Designing a nanobody against an Actinomycetes NUDIX domain-containing protein

The starting design is a nanobody (VHH) with this sequence: QVQLVESGGGLVQAGGSLRLSCAASGSIFGIIGMGWYRQAPGKQRELVAVILSDGEIYYADSVEGRSTISSDNAKNTVYLQLSSLKPEDTAVYYCNAGQRSPFKRSDYRDYWGQGTQVTVSS

Its target is a NUDIX domain-containing protein from Actinomycetes, or possibly one domain of it: MSALQQESCDGDGWAFCAQGHRHWGVFGASGLLVRHRDENAVERILLQHRAAWSHYGGTWGVPGGARRPAETAEQAARREAAEESDLDTTSLPVTGEFVDDHGGWSYTTVVVRAHLAVPVAARGGESVELRWVRADRLHELELHPGFAASWPHLRDRG

All structures and binding effects described here are computed predictions, not measurements. Numbering runs sequentially along each chain and follows no antibody scheme.

The nanobody sits against target strands carrying W14, F16, R22 and W24. Binder residues I32, L47, V50, L52 and Y58 cover the aromatic side chains, while N96, Y108 and D110 in CDR3 make polar contacts with R22. CDR3 also forms salt bridges from R100 to target D12 and from D107 to target R50. Each candidate is built from, and compared with, the best design so far, called the parent sequence. All changes are in the binder.

1. The change is G to N at position 33 in CDR1, where glycine just grazes target W14. The candidate ranks far worse and is dropped. It has no reliable bound pose, but there may be too little room for a side chain beside W14.

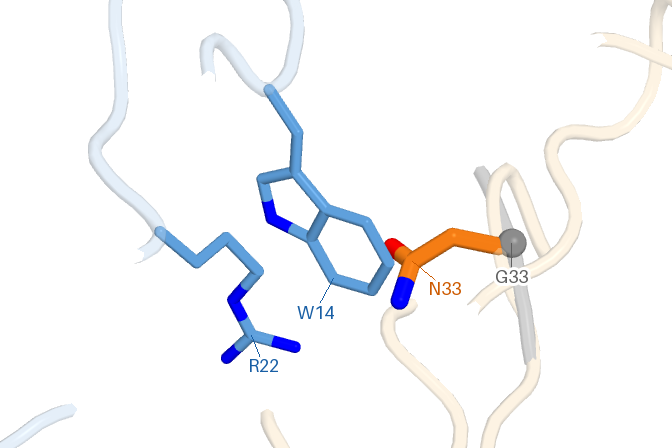
G to N at position 33, overlaid on the parent's pose, with the old residue gray, the new one orange, and target W14 and R22 blue. Only one of the repeated predictions is pictured each time, with dashes for its possible hydrogen bonds; the description keeps to bonds found in a majority of the models.

2. Y to N at position 58 replaces a CDR2 ring lying against target F16 and G20. This comes out behind in the prediction, so tyrosine stays. The candidate cannot be placed with confidence; a small amide probably covers this patch less well than a ring.

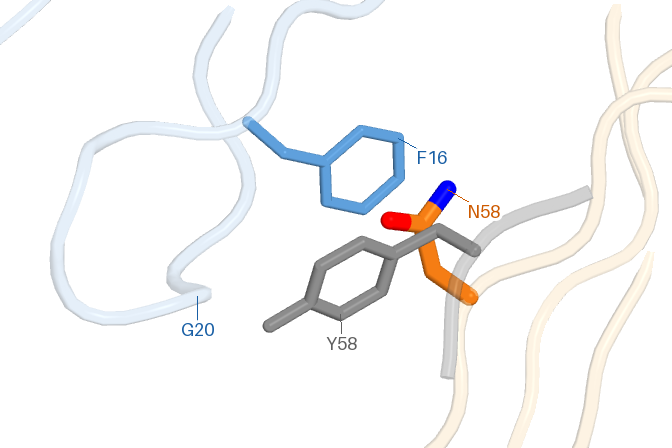
Y to N at position 58, with target F16 and G20.

3. L to Q at position 52 alters a CDR2 residue resting on target W14. The candidate ranks better and becomes the parent sequence. Glutamine keeps the packing and adds a hydrogen bond to the W14 backbone, which leucine's side chain cannot make and which likely explains the gain.

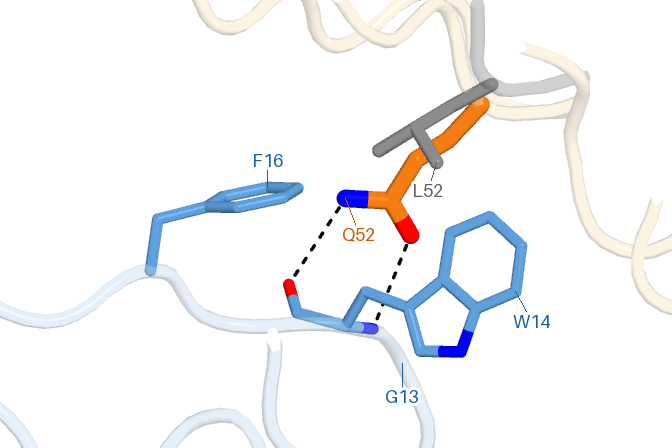
L to Q at position 52, with target G13, W14 and F16.

4. CDR3 takes G to D at position 98 and R to S at position 105. G98 brushes target W14, and R105 forms salt bridges with target D10 and D12. The pair comes out far behind in the prediction and is discarded. No dependable pose emerges, and either crowding near W14 or lost charge pairing could be responsible.

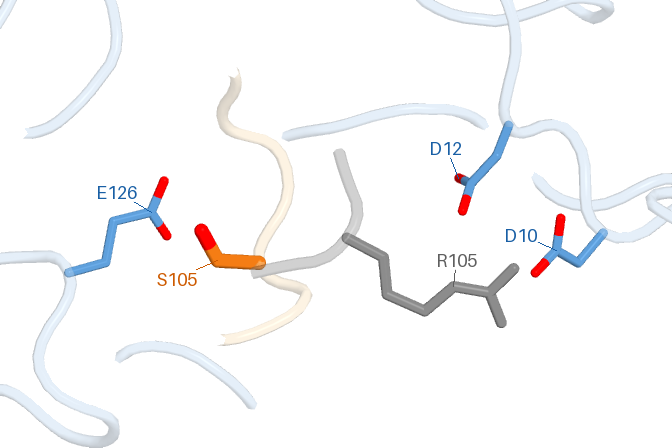
R to S at position 105, overlaid on the parent's pose, with target D10, D12 and E126.

5. Y to P at position 108 replaces a CDR3 tyrosine that touches target W14, W24 and H55 and hydrogen-bonds to R22. The ranking is essentially unchanged, and the parent stays. Proline still meets both tryptophans, suggesting that the tyrosine's other contacts are dispensable or that a stiffer loop makes up for them.

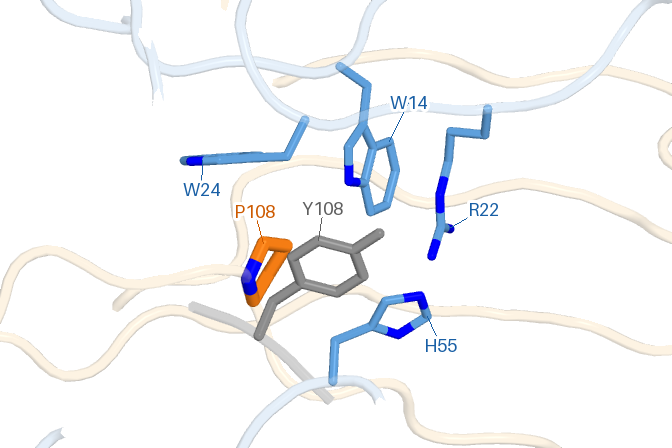
Y to P at position 108, with target W14, R22, W24 and H55.

6. This candidate combines Y to W at position 58 with Y to P at position 108. In the parent, Y58 touches target F16, and Y108 contacts W14, R22, W24 and H55. It comes out ahead in the prediction, and both changes carry forward. W58 spans target F16 and G20, P108 rests on W24, and the backbone of binder R105 and S106 hydrogen-bonds to target E126, although binder K104 loses its salt bridges. Since proline alone is neutral, the larger ring at 58 probably helps, by itself or together with proline.

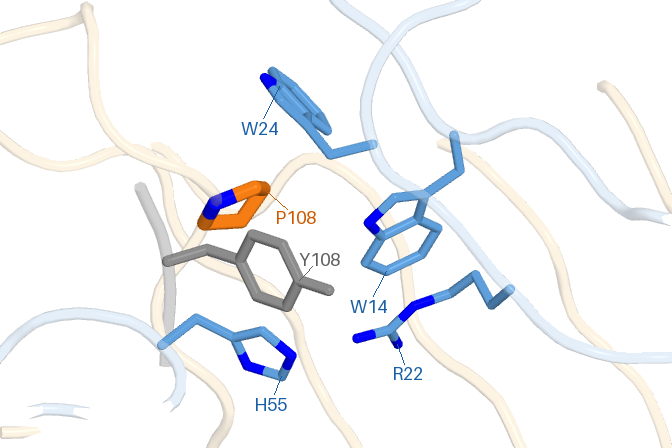
Y to P at position 108 in this candidate, with target W14, R22, W24 and H55.

7. W to Y at position 58 comes with D to E at position 107 in CDR3. W58 covers target F16 and G20, while D107 now lies against W24 and H55. The candidate ranks about level and is not adopted. Y58 reaches only F16, and E107 keeps the aspartate's partners. Both changes may be neutral, or a loss and a gain may cancel.

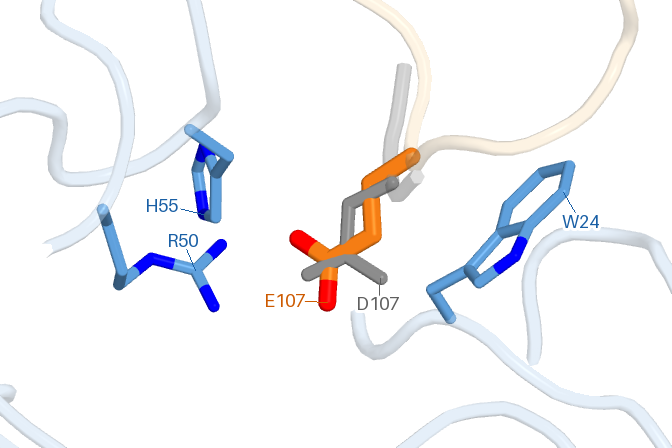
D to E at position 107, with target W24, R50 and H55.

8. R to M at position 105 is paired with D to E at position 107. R105 now forms a salt bridge with target E83 and contacts E126, but lies near the positive R68 and R79; D107 touches target W24 and H55. The prediction is roughly a tie, leaving the parent in place. M105 lies against target W53 and E126, and E107 retains W24 and H55. Relief from repulsion may help offset the lost salt bridge.

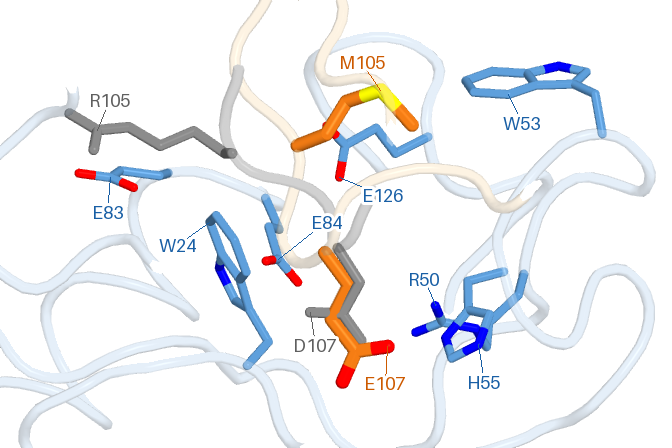
R to M at position 105 and D to E at position 107, with target residues including W24, W53, H55, E83 and E126.

9. Here W to Y at position 58, over target F16 and G20, joins R to M at position 105, beside target E83 and E126. The combination ranks far worse and is set aside. Y58 loses G20, M105 sits against target E84 and E126 with no salt bridge, and binder D107 leaves target W24. These losses plausibly add up.

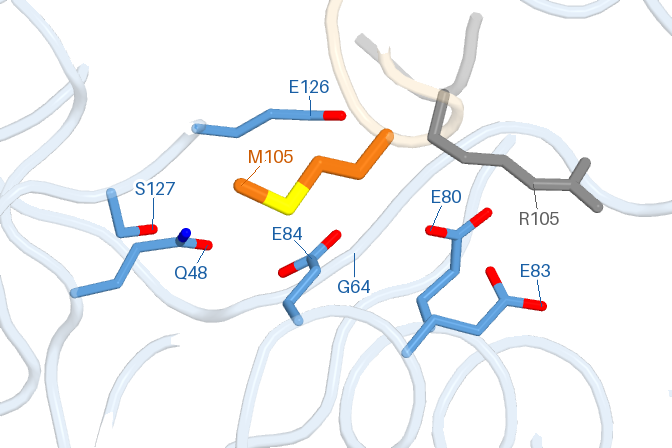
R to M at position 105, with target residues including E80, E83, E84 and E126.

10. The changes are Q to M at position 52, which contacts target W14, and F to D at position 103, a CDR3 residue lying against target W53. The candidate falls far behind in the prediction, and neither change is kept. Its pose is uncertain. Methionine lacks glutamine's hydrogen-bonding amide and aspartate is a poor substitute for a ring against tryptophan, so either could contribute.

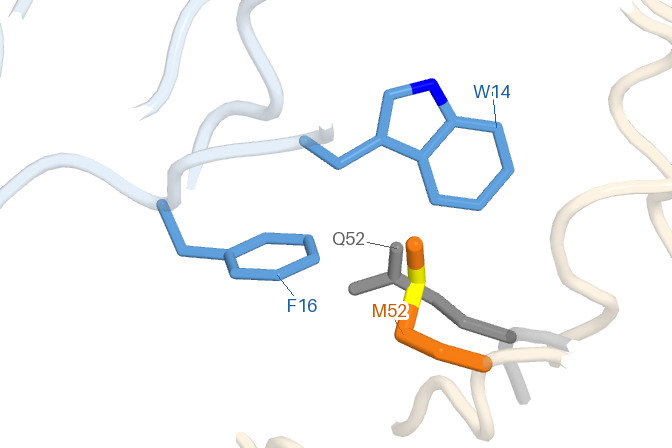
Q to M at position 52, with target W14 and F16.

11. R to M at position 105 is made alone, replacing the arginine that contacts target E83 and E126. It ranks worse, so arginine stays. Methionine touches target E84 and E126, but the salt bridge and backbone hydrogen bond are gone, as is binder D107's contact with target W24. Arginine seems worth keeping despite its positive neighbours. Against this result, candidate 8 suggests that E107 compensates, and candidate 9 that W58 is preferable to tyrosine.

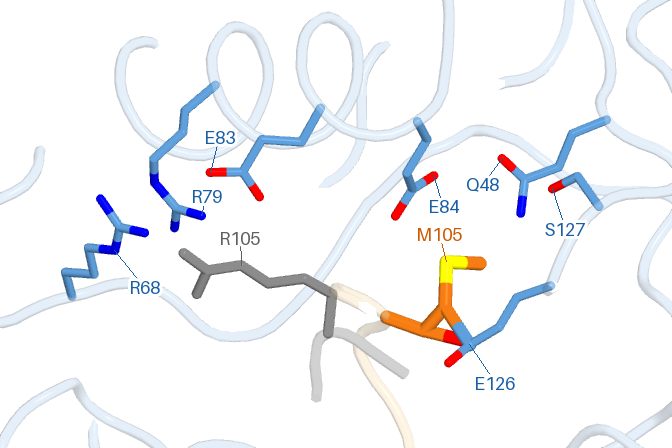
R to M at position 105, with target residues including R68, R79, E83, E84 and E126.

12. F to P at position 29 in CDR1 accompanies D to N at position 54 in CDR2. Neither original residue touches the target consistently. The ranking hardly moves, and the parent is retained. P29 stays clear and N54 only skims target L4, so both positions look peripheral, although some CDR3 contacts shift.

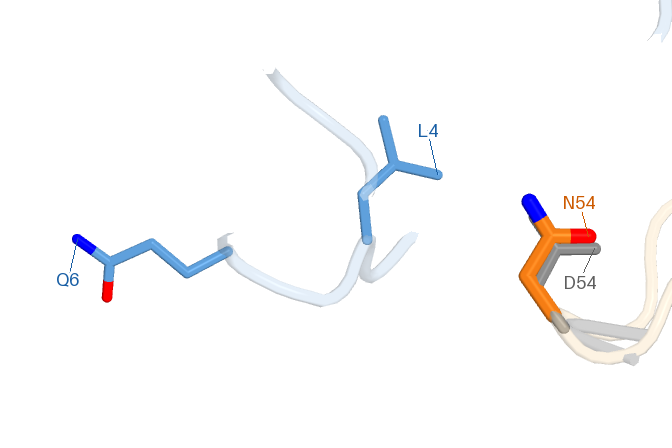
D to N at position 54, with target L4 and Q6.

13. N to F at position 96 is combined with D to E at position 107. N96 hydrogen-bonds to target R22, and D107 rests on W24 and H55. This candidate ranks better and becomes the parent sequence. F96 lies against target W14 and R22, while E107 keeps its packing and adds a hydrogen bond to H55. Binder framework residues Y37 and L47 also engage R22. Glutamate's longer reach and the added nonpolar surface at 96 may both help, but this comparison cannot separate them.

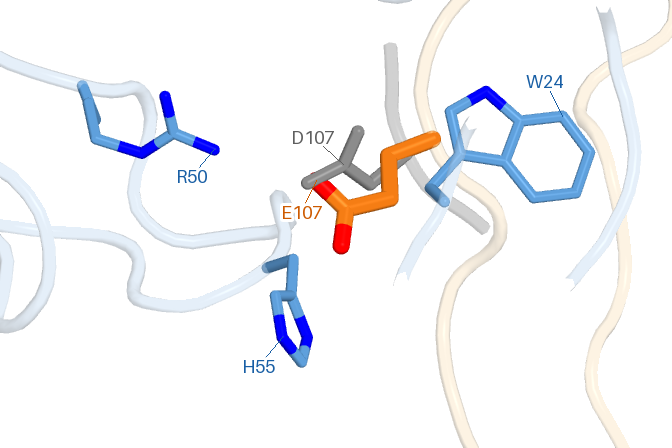
D to E at position 107 in this candidate, with target W24, R50 and H55.

14. G to P at position 33 changes the CDR1 glycine at the edge of target W14. The candidate comes out far behind in the prediction, and glycine stays. No convincing pose is found. As with asparagine, added bulk may be the problem, and proline also restricts the backbone.

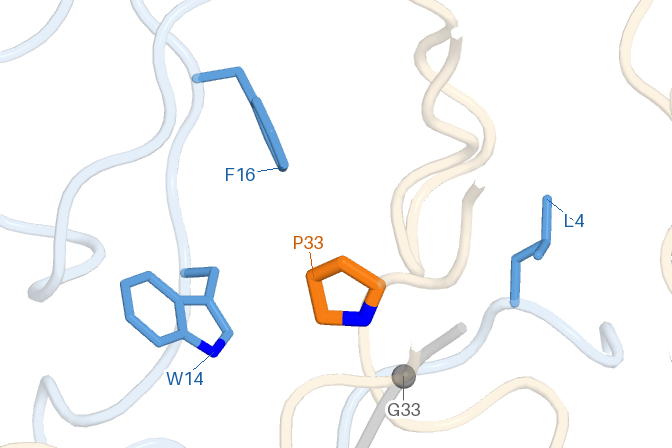
G to P at position 33, with target L4, W14 and F16.

15. G to D at position 33, next to target W14, comes with D to Y at position 110, whose aspartate forms a salt bridge with target R22. The pair ranks far worse and is dropped. Without a trustworthy pose, the cause is unclear: losing glycine may be enough, so the cost of removing the salt bridge is unknown.

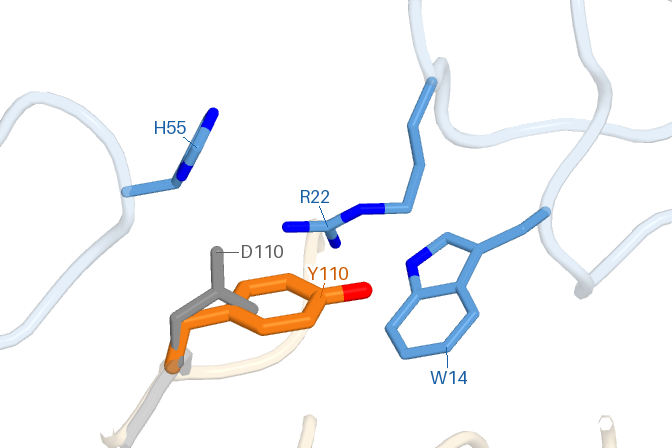
D to Y at position 110, overlaid on the parent's pose, with target W14, R22 and H55.

16. F to V at position 96 replaces the ring lying against target W14 and R22. The two designs come out about even in the prediction, and the parent stays. Valine makes only glancing contact with R22, which suggests that the ring is not essential.

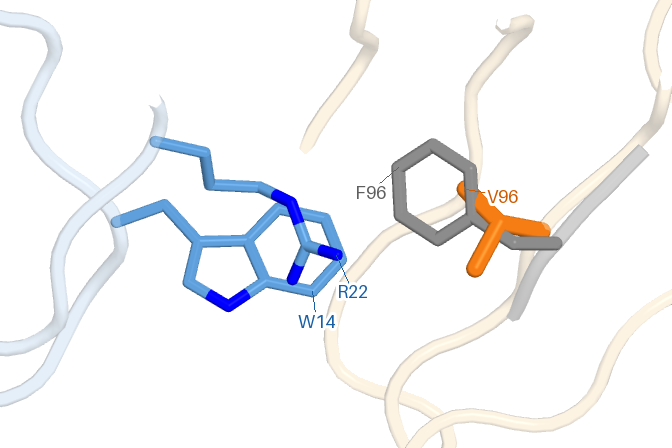
F to V at position 96, with target W14 and R22.

17. I to P at position 32 in CDR1 is paired with F to P at position 96. I32 contacts target W14 and W24, and F96 contacts W14 and R22. The candidate ranks far worse and is not kept. It has no well-defined pose; either proline could disturb the backbone or the packing around W14.

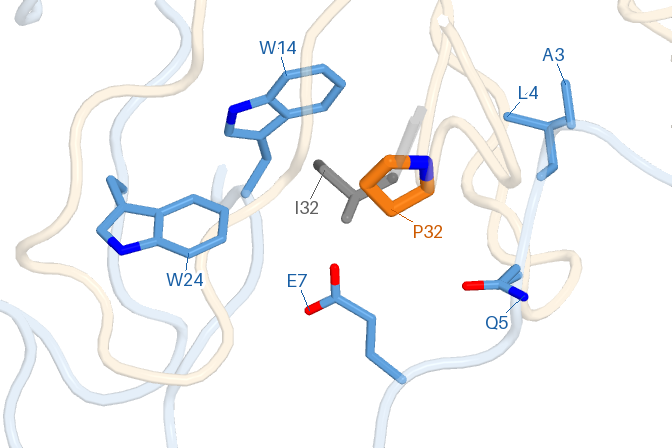
I to P at position 32, overlaid on the parent's pose, with target residues including L4, W14 and W24.

The best design overall is candidate 13, which carries Q52, W58, F96, E107 and P108. It ranks far better than the start, and its interface is predicted with confidence.

Its sequence is: QVQLVESGGGLVQAGGSLRLSCAASGSIFGIIGMGWYRQAPGKQRELVAVIQSDGEIWYADSVEGRSTISSDNAKNTVYLQLSSLKPEDTAVYYCFAGQRSPFKRSEPRDYWGQGTQVTVSS

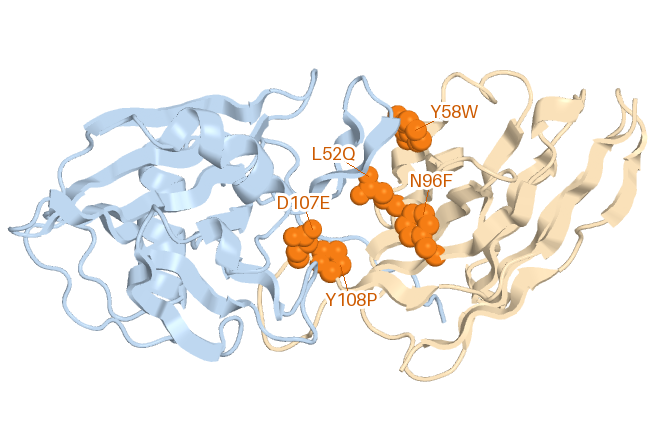
The final complex, with the target pale blue, the binder pale orange, and side chains that differ from the start as orange spheres.

Against this target, the predictions favor close coverage of W14, F16 and W24, supplied by nonpolar binder residues I32, L47, V50 and P108 and an aromatic at 58, preferably tryptophan. They also favor side chains that both pack and hydrogen-bond: glutamine at 52 against target W14, and probably glutamate at 107 against target H55. Binder Y37 and D110 give target R22 polar partners, binder R100 pairs with target D12, and position 96 accepts either phenylalanine or valine.

The predictions argue for keeping glycine at 33, since every candidate that replaces it ranks far worse. They disfavor a small amide at 58, and methionine at 105 unless E107 accompanies it. Aspartate at 98 or 103, serine at 105, methionine at 52, tyrosine at 110 and proline at 32 or 96 also deserve caution, although each appears only alongside another change.